Researcher: The binder, an antibody Fv, covers a patch of helix, loop and strand on a YCII-related domain-containing protein from the Terrabacteria group.

Target: MRYMLTFYAIEDEWMALPQSEREAGVADIGKWFAEHAGSGRIVEGHRLARGTKTVRLGRVRKKDLPMVSDGPFIEAKESVGSYAVVDVKDEDEAIAIAKRWPGGGAVEVRPVAD

Starting design: VH: DVQLQESGPSLVKPSQTLSLTCSVTGDISDDYASSWIRKFPGNRLEYMGYVNYSGRTYYNPSLKSRISITRDTSKNQYYLDLNSVTTEDTATYYCANGILEYWGQGTLVTVSA VL: DIVLTQSPATLSVTPGNSVSLSCRASQSGGLFLHWYQQKSHESPRLLIKFVSQSASGIPSRFSGSGSGTDFTLSINSVETEDFGMYFCQQRNGDLFTFGGGTKLEIK

Predicted starting complex, target first:
């Protein structure tokens, strides 16, 4: 079964770390990807660049004009920093590998609709 | 500390099925994934497909109608079947682990009448 | 289709000098870019995984860099044992693609 893991982080907290601790954190994230790619669990994954824009489309099935704004749709310090699509046995396994994410913040675990 | 060994025929006739076995020994975890790769004359590498730790498979679209990758985890063996071969399938065939870190020695398979 | 273009096709170098090998992808595969060495009559050997991480037992003279679609394998102070073929490999979703290779040969 496939799950999308969305990795939320607070960029300011990362940038406040000493450079050596940021480098260690990036290395730990790399190890996480290497482990789960090695078993064939990871199908896809990317680190996302800075600069989120939100396009508001308005009401469903209405002809509202789109609006573009800076920043994420949800008002929070957290933003998506990375994502992965994983192919695992069940939701419990998806959660288990997400718990081992070393990047801090939060991980949303969401099943991929067929 | 993982060792892979390909085995199977070195000569296959056109239109037949090419069947190879990858035997894996050493320190193998339950989380093993196995890949098949081939090298054509002229040094071009082609990824063929893999079977993951849970038994799910992924195939190169160019081979999708002809390829099957299966496994027997009780024997630590992984199998490649390639149907309806032609002389263009002549290559050295390798098995490897999921991130292609450990490779077998390779086996040359010639497709000839 | 995903294409990995490696350049140059052949690179002649005197041992002791440093070289850089290029791999350009037609589409980004994120972190899934790896480098392999294949010497004559040997199986491929993983050198660099995930763009820049050294594989186990690989000498420090090998390093990888790049992002997006442009990637580089660097070999500092080439040794005679380094001559052979070098391949980049990308995963993009379920698709695994090898580059055409760069031959590193003695000048």
């Amino acid at each position: 079964m496939r799950y999308m893991l969305t990795f939320y982080a607070i960029e300011d907290e990362w940038m406040a770390l000493p450079q050596s601790e940021r480098e260690a954190g990036v290395a730990d994230i790399g190890k996480w990807f290497a482990e789960h790619a090695g078993s064939g669990r990871i199908v896809e994954g990317h680190r996302l660049a800075r600069g989120t824009k939100t396009v508001r489309l308005g009401r469903v099935r209405k002809k509202d004009l789109p609006m573009v704004s800076d920043g994420p749709f949800i008002e929070a310090k957290e933003s998506v920093g990375s994502y992965a699509v994983v192919d695992v046995k069940d939701e419990d396994e998806a959660i288990a590998i997400a718990k081992r994410w070393p990047g801090g913040g939060a991980v949303e675990v969401r099943p991929v609709a067929d | 500390d993982v060792q892979l060994q390909e085995s199977g025929p070195s000569l296959v006739k056109p239109s037949q099925t090419l069947s190879l076995t990858c035997s894996v020994t050493g320190d193998i975890s339950d989380d093993y994934a196995s890949s098949w790769i081939r090298k054509f004359p002229g040094n071009r590498l082609e990824y063929m497909g893999y079977v993951n730790y849970s038994g799910r498979t992924y195939y190169n679209p160019s081979l999708k109608s002809r390829i099957s990758i299966t496994r027997d985890t009780s024997k630590n063996q992984y199998y490649l079947d390639l149907n309806s071969v032609t002389t263009e399938d002549t290559a050295t065939y390798y098995c490897a682990n999921g991130i292609l870190e450990y490779w077998g020695q390779g086996t040359l398979v010639t497709v000839s009448a | 289709d995903i294409v990995l273009t490696q350049s140059p096709a052949t690179l002649s170098v005197t041992p002791g000098n440093s070289v850089s090998l290029s791999c350009r992808a037609s589409q980004s595969g994120g972190l899934f870019l790896h480098w392999y060495q294949q010497k004559s009559h040997e199986s491929p050997r993983l050198l660099i995984k995930f763009v820049s991480q050294s594989a186990s037992g690989i000498p420090s003279r090998f390093s990888g860099s790049g992002s997006g679609t442009d990637f580089t394998l660097s070999i500092n102070s080439v040794e005679t044992e380094d001559f052979g073929m070098y391949f980049c490999q990308q995963r993009n979703g379920d698709l695994f693609t090898f580059g055409g290779g760069t031959k590193l040969e003695i000048k």

How should I read the results?

Modeller: All structures, and all judgements of whether binding rises, falls or holds, are computed rather than measured. HC and LC mark the binder's heavy and light chains, each numbered sequentially, and unmarked residues are the target's. Each design is compared with the best so far, the working design.

Researcher: What does LC G30I in CDR-L1 do?

Modeller: It scores about level, so the working design stands. The glycine's backbone hydrogen bond to H46 goes, and isoleucine only grazes that residue. However, LC G29 takes over the bond, LC L31 meets H46 and LC F32 meets F33, which may compensate.

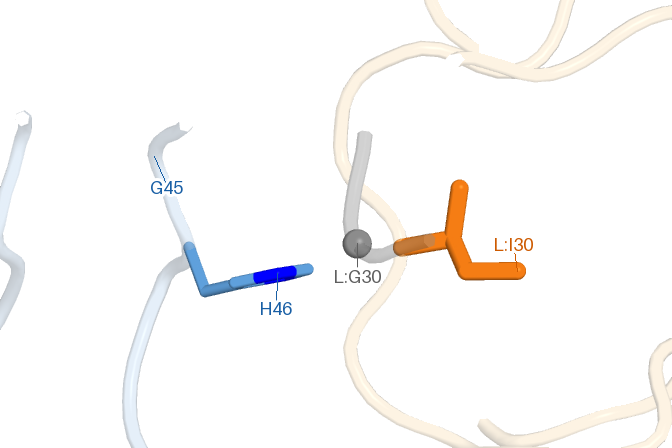
LC G30I near G45 and H46, with the old side chain gray, the new one orange and target residues blue. Only one of the repeated predictions is pictured each time, with dashes for its possible hydrogen bonds; the discussion ignores those that don't recur across predictions.

Researcher: And HC Y53H in CDR-H2?

Modeller: It is predicted to destabilize the complex and is dropped. Tyrosine lies against S39, R41, K89 and E93, and hydrogen-bonds to E93 and the backbones of S39 and K89. The histidine design cannot be placed reliably, but a smaller ring probably cannot span these partners.

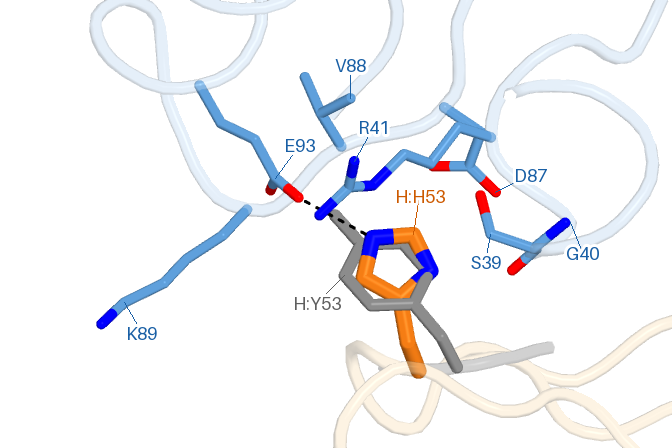
HC Y53H among S39, R41, K89 and E93.

Researcher: What about LC F32K in CDR-L1?

Modeller: That design is inferior by the score and is set aside. Phenylalanine rests on I42, E44 and G45, whereas lysine leaves the binding geometry uncertain. Despite the nearby glutamate, this spot seems to prefer nonpolar packing to a positive charge.

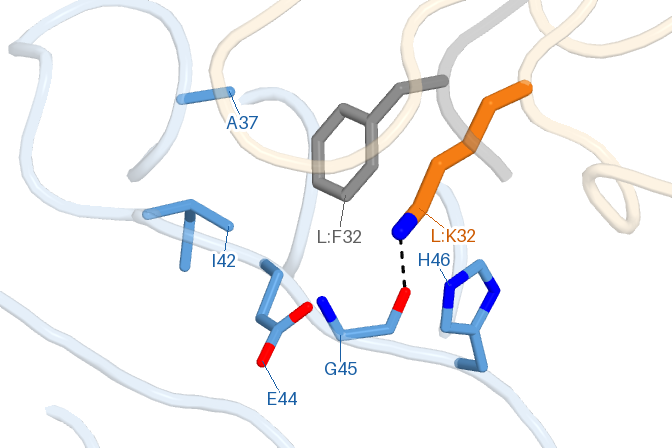
LC F32K with I42, E44 and G45.

Researcher: Next door, LC L31D?

Modeller: Predicted stability is essentially unchanged, and leucine stays. Aspartate gives up the packing on F33 without finding a lasting partner, and LC F32 loses E44. The contacts do not explain why this costs so little.

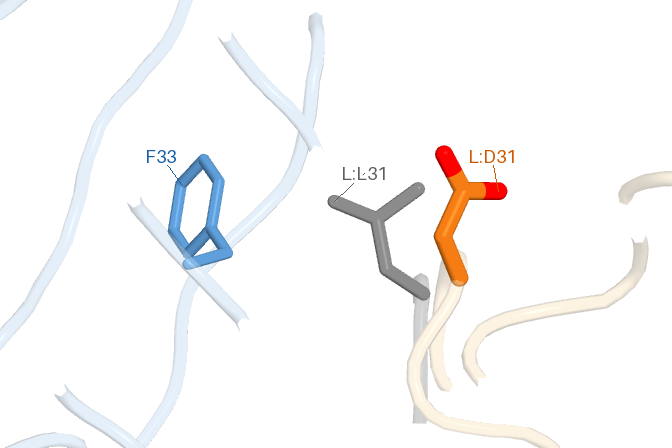
LC L31D beside F33.

Researcher: How does HC Y53L fare?

Modeller: It is inferior by the score, so tyrosine remains. No dependable pose emerges to compare with tyrosine's network. Leucine, like histidine, lacks the long ring and terminal hydroxyl, which suggests that greasy bulk alone is insufficient between K89 and E93.

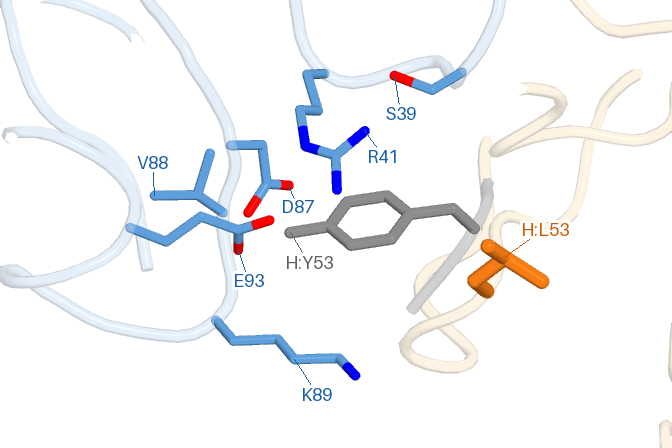
HC Y53L, laid onto the earlier design's pose, with S39, R41, K89 and E93.

Researcher: What happens with LC G29L in CDR-L1?

Modeller: The score hardly moves, and the mutation is not kept. Glycine skims G45 and H46, and leucine only H46. Nearby, LC F32 replaces LC L31 against F33 and lets go of E44, so the loop appears to trade contacts without a net gain.

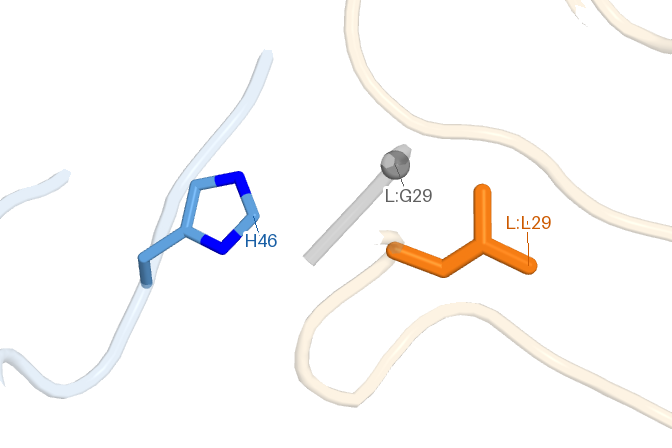
LC G29L beside H46.

Researcher: And HC Y58D in CDR-H2?

Modeller: It is predicted to leave stability about the same, and the working design holds. Tyrosine hydrogen-bonds to R2 and D87, while the shorter aspartate keeps no regular contact. Those bonds may be dispensable because LC D94 and HC R56 already form salt bridges to the same two residues, respectively.

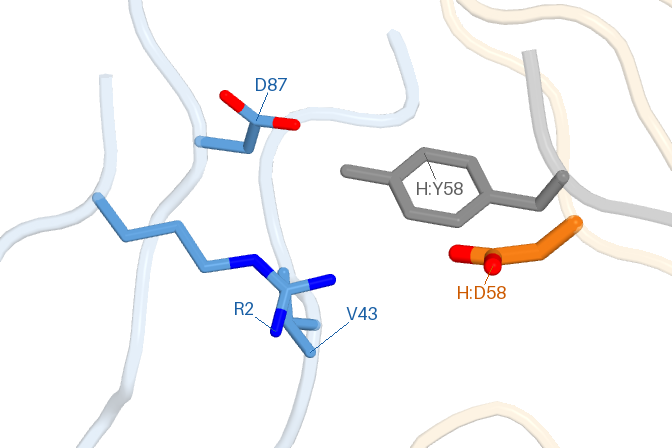
HC Y58D with R2, V43 and D87.

Researcher: What does LC L31I do?

Modeller: It is predicted to stabilize the complex and becomes the working design. Both side chains sit against F33, so the contacts do not account for the gain. Isoleucine branches closer to the backbone and might steady the loop or fit the ring better.

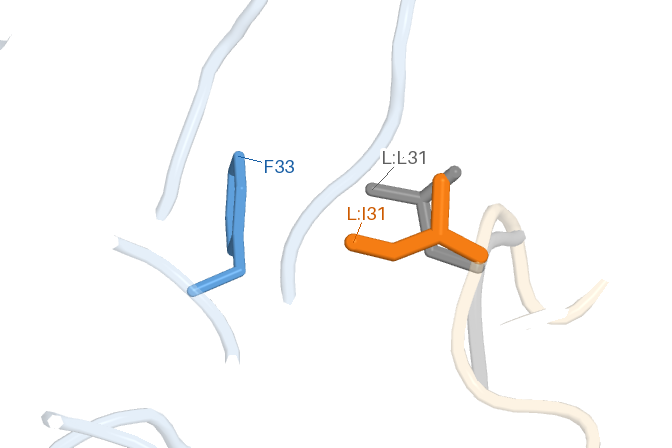
LC L31I beside F33.

Researcher: What about LC F50Y in CDR-L2?

Modeller: It is far inferior by the score and is discarded. Phenylalanine presses on the helix at F33 and A34, and with tyrosine the complex cannot be modelled with confidence. The only addition is a hydroxyl, which plausibly lacks room or a partner on this nonpolar face.

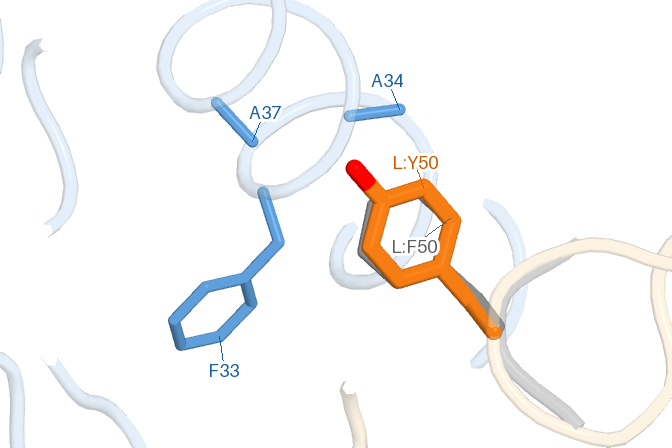
LC F50Y with F33, A34 and A37.

Researcher: And LC Q53L, in the same loop?

Modeller: The two designs score about equally, so glutamine stays. Leucine turns a glancing touch on G30 into real packing. A helix glycine leaves a shallow surface for side chains to lie on, but covering it alone seems to add little.

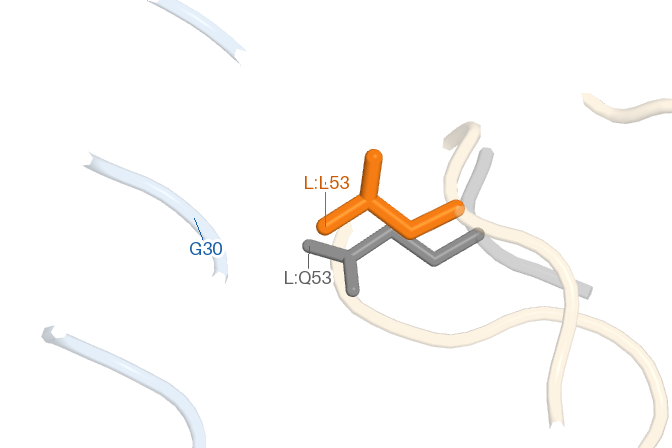
LC Q53L beside G30.

Researcher: How about HC R56K + LC Q53L?

Modeller: The pair is neutral by the score, and neither is carried forward. Leucine again covers G30. In CDR-H2, lysine preserves arginine's packing and salt bridge with D87, suggesting that either positive side chain serves.

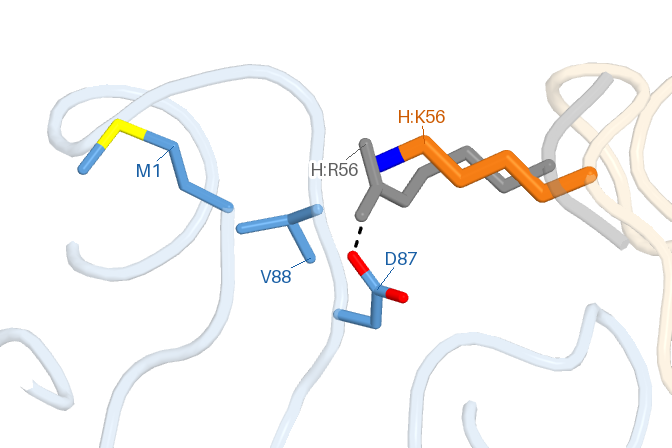
HC R56K with M1, D87 and V88.

Researcher: What comes of HC D31S in CDR-H1?

Modeller: This mutation is predicted to destabilize the complex, so aspartate is retained. The salt bridge to R41 becomes a hydrogen bond from neutral serine. Since the contact survives, the missing negative charge is the likely cost.

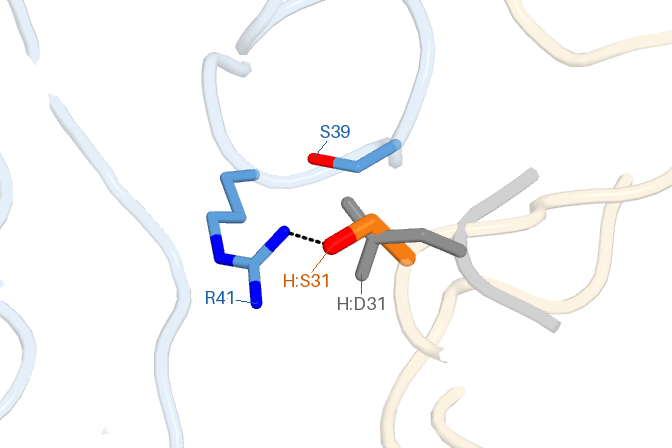
HC D31S with S39 and R41.

Researcher: And LC G93I in CDR-L3?

Modeller: By the score it is inferior, and glycine stays. Glycine lies lightly against the strand at V43 and E44, while the isoleucine design has no trustworthy placement. A branched side chain may crowd the strand or distort the loop.

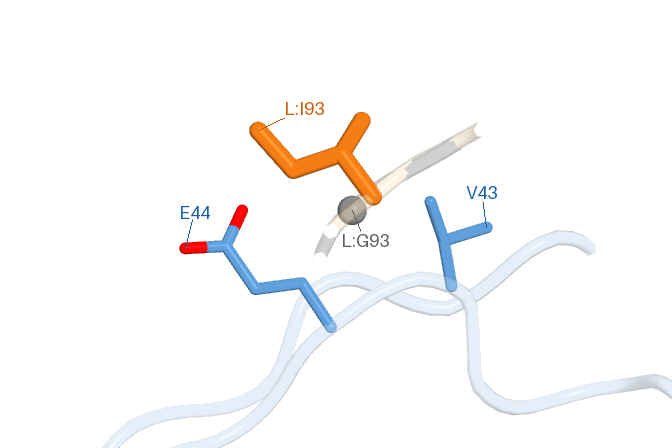
LC G93I with V43 and E44.

Researcher: What about LC G93P?

Modeller: Proline is also predicted to destabilize the complex and is not adopted. It brushes V43 and E44 just as glycine does, so the contacts give no explanation. Both substitutions restrict the backbone, hinting that the loop needs glycine's freedom.

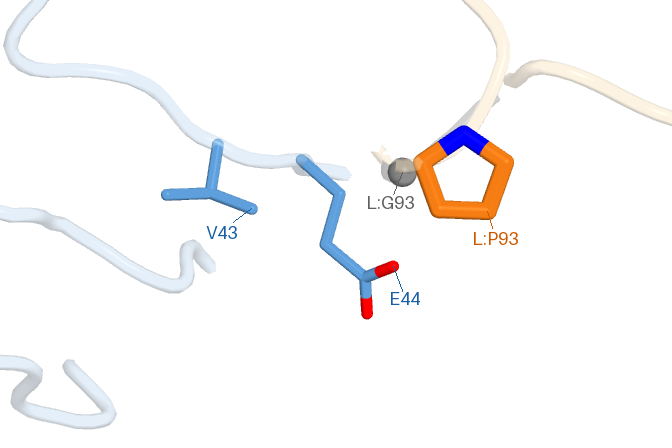
LC G93P with V43 and E44.

Researcher: How does HC S54A in CDR-H2 do?

Modeller: It makes no real difference to the score, and serine remains. Both small residues nestle against K89, so the hydroxyl appears unnecessary.

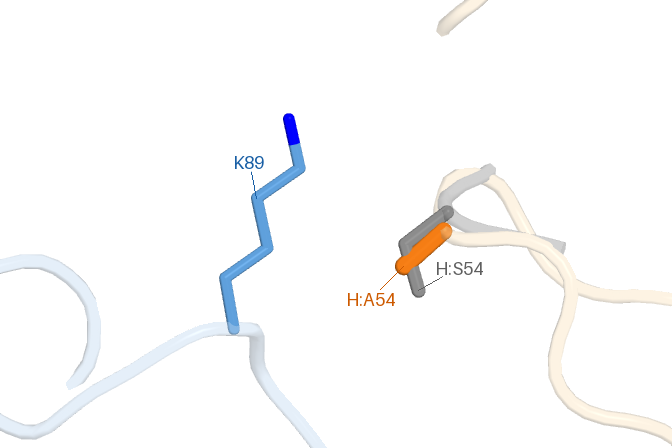
HC S54A beside K89.

Researcher: And LC F32L + LC N92S?

Modeller: This design is far superior by the score and takes over as the working design. Where phenylalanine covers I42 and G45, LC L32 covers I42, V43 and E44. LC S92 lightly touches V43 and E44, whereas asparagine has no consistent contact. LC I31 now lies on G45 and forms a backbone-to-backbone hydrogen bond with it.

There are apparent costs: LC G30 loses its bond to H46, and LC R91 loses its bond to the I42 backbone and nears the similarly charged R2. Smaller side chains may let both loops settle along the strand, but neither mutation is tested alone, so neither can take the credit.

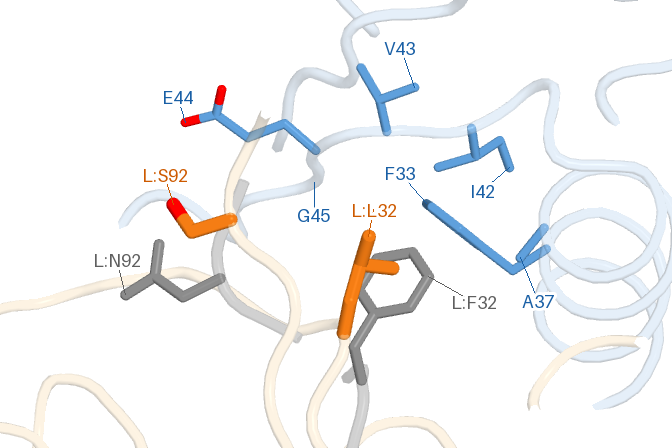
LC F32L + LC N92S with I42, V43, E44 and G45.

Researcher: What does LC Q53Y do?

Modeller: It is predicted to stabilize the complex further and joins the working design. Glutamine by now rests on G30. Tyrosine keeps that contact, extends to V26 and hydrogen-bonds to its backbone, while HC Y53 gains packing on K89. Reaching the neighbouring helical turn probably distinguishes tyrosine from leucine, although leucine was assessed in an earlier background.

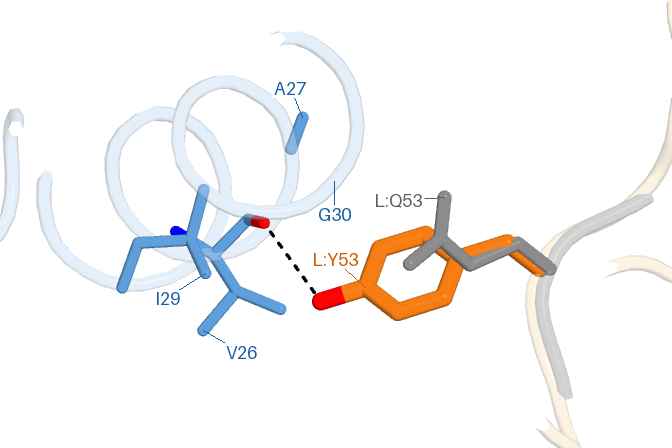
LC Q53Y with V26, A27, I29 and G30.

Researcher: And HC S54A on this background?

Modeller: Predicted stability again holds about steady, so the working design is unchanged. Alanine keeps serine's contact with K89. HC Y50 and HC N52 gain packing on G40, and HC Y58 a hydrogen bond to D87, without a clear benefit.

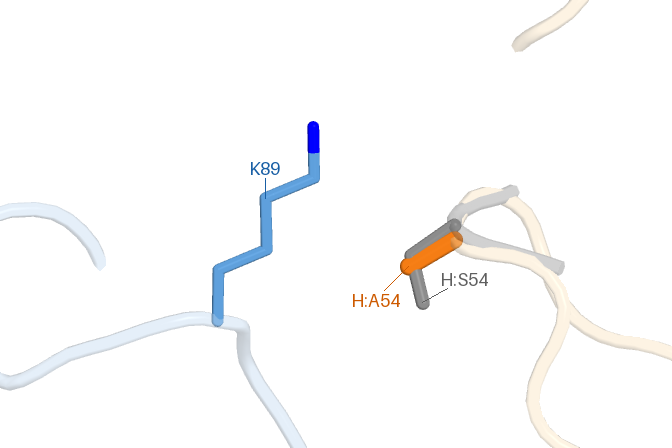
HC S54A beside K89 in the updated design.

Researcher: Which design is best overall?

Modeller: The one carrying LC L31I + LC F32L + LC Q53Y + LC N92S, with the heavy chain unchanged. It is far superior to the start by the score, and its interface is predicted with confidence.

Final design: VH: DVQLQESGPSLVKPSQTLSLTCSVTGDISDDYASSWIRKFPGNRLEYMGYVNYSGRTYYNPSLKSRISITRDTSKNQYYLDLNSVTTEDTATYYCANGILEYWGQGTLVTVSA VL: DIVLTQSPATLSVTPGNSVSLSCRASQSGGILLHWYQQKSHESPRLLIKFVSYSASGIPSRFSGSGSGTDFTLSINSVETEDFGMYFCQQRSGDLFTFGGGTKLEIK

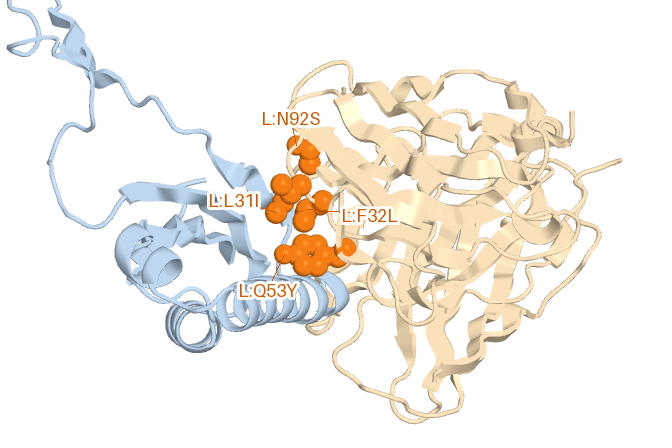
The whole final complex, with the target pale blue, the binder pale orange and side chains that differ from the start as orange spheres.

Researcher: So what does this target want from a binder?

Modeller: Along the helix, the predictions favor isoleucine at LC 31 against F33, phenylalanine at LC 50 over F33, A34 and A37, and tyrosine at LC 53 reaching V26 and G30. Along the strand, they favor leucine at LC 32 together with serine at LC 92, and glycine at LC 93. That arrangement allows backbone hydrogen bonds from LC I31 to G45 and from LC G93 to V43.

On the polar side, they favor tyrosine at HC 53 linking S39, K89 and E93, and aspartate at HC 31 facing R41. HC R56 pairs with D87, where lysine also appears to serve, and LC D94 pairs with R2, though it was never varied. LC 29, LC 30, HC 54 and HC 58 tolerate the substitutions tried.

The predictions argue against a hydroxyl on the LC 50 ring, lysine at LC 32, bulk or rigidity at LC 93, histidine or leucine at HC 53, and losing the charge at HC 31.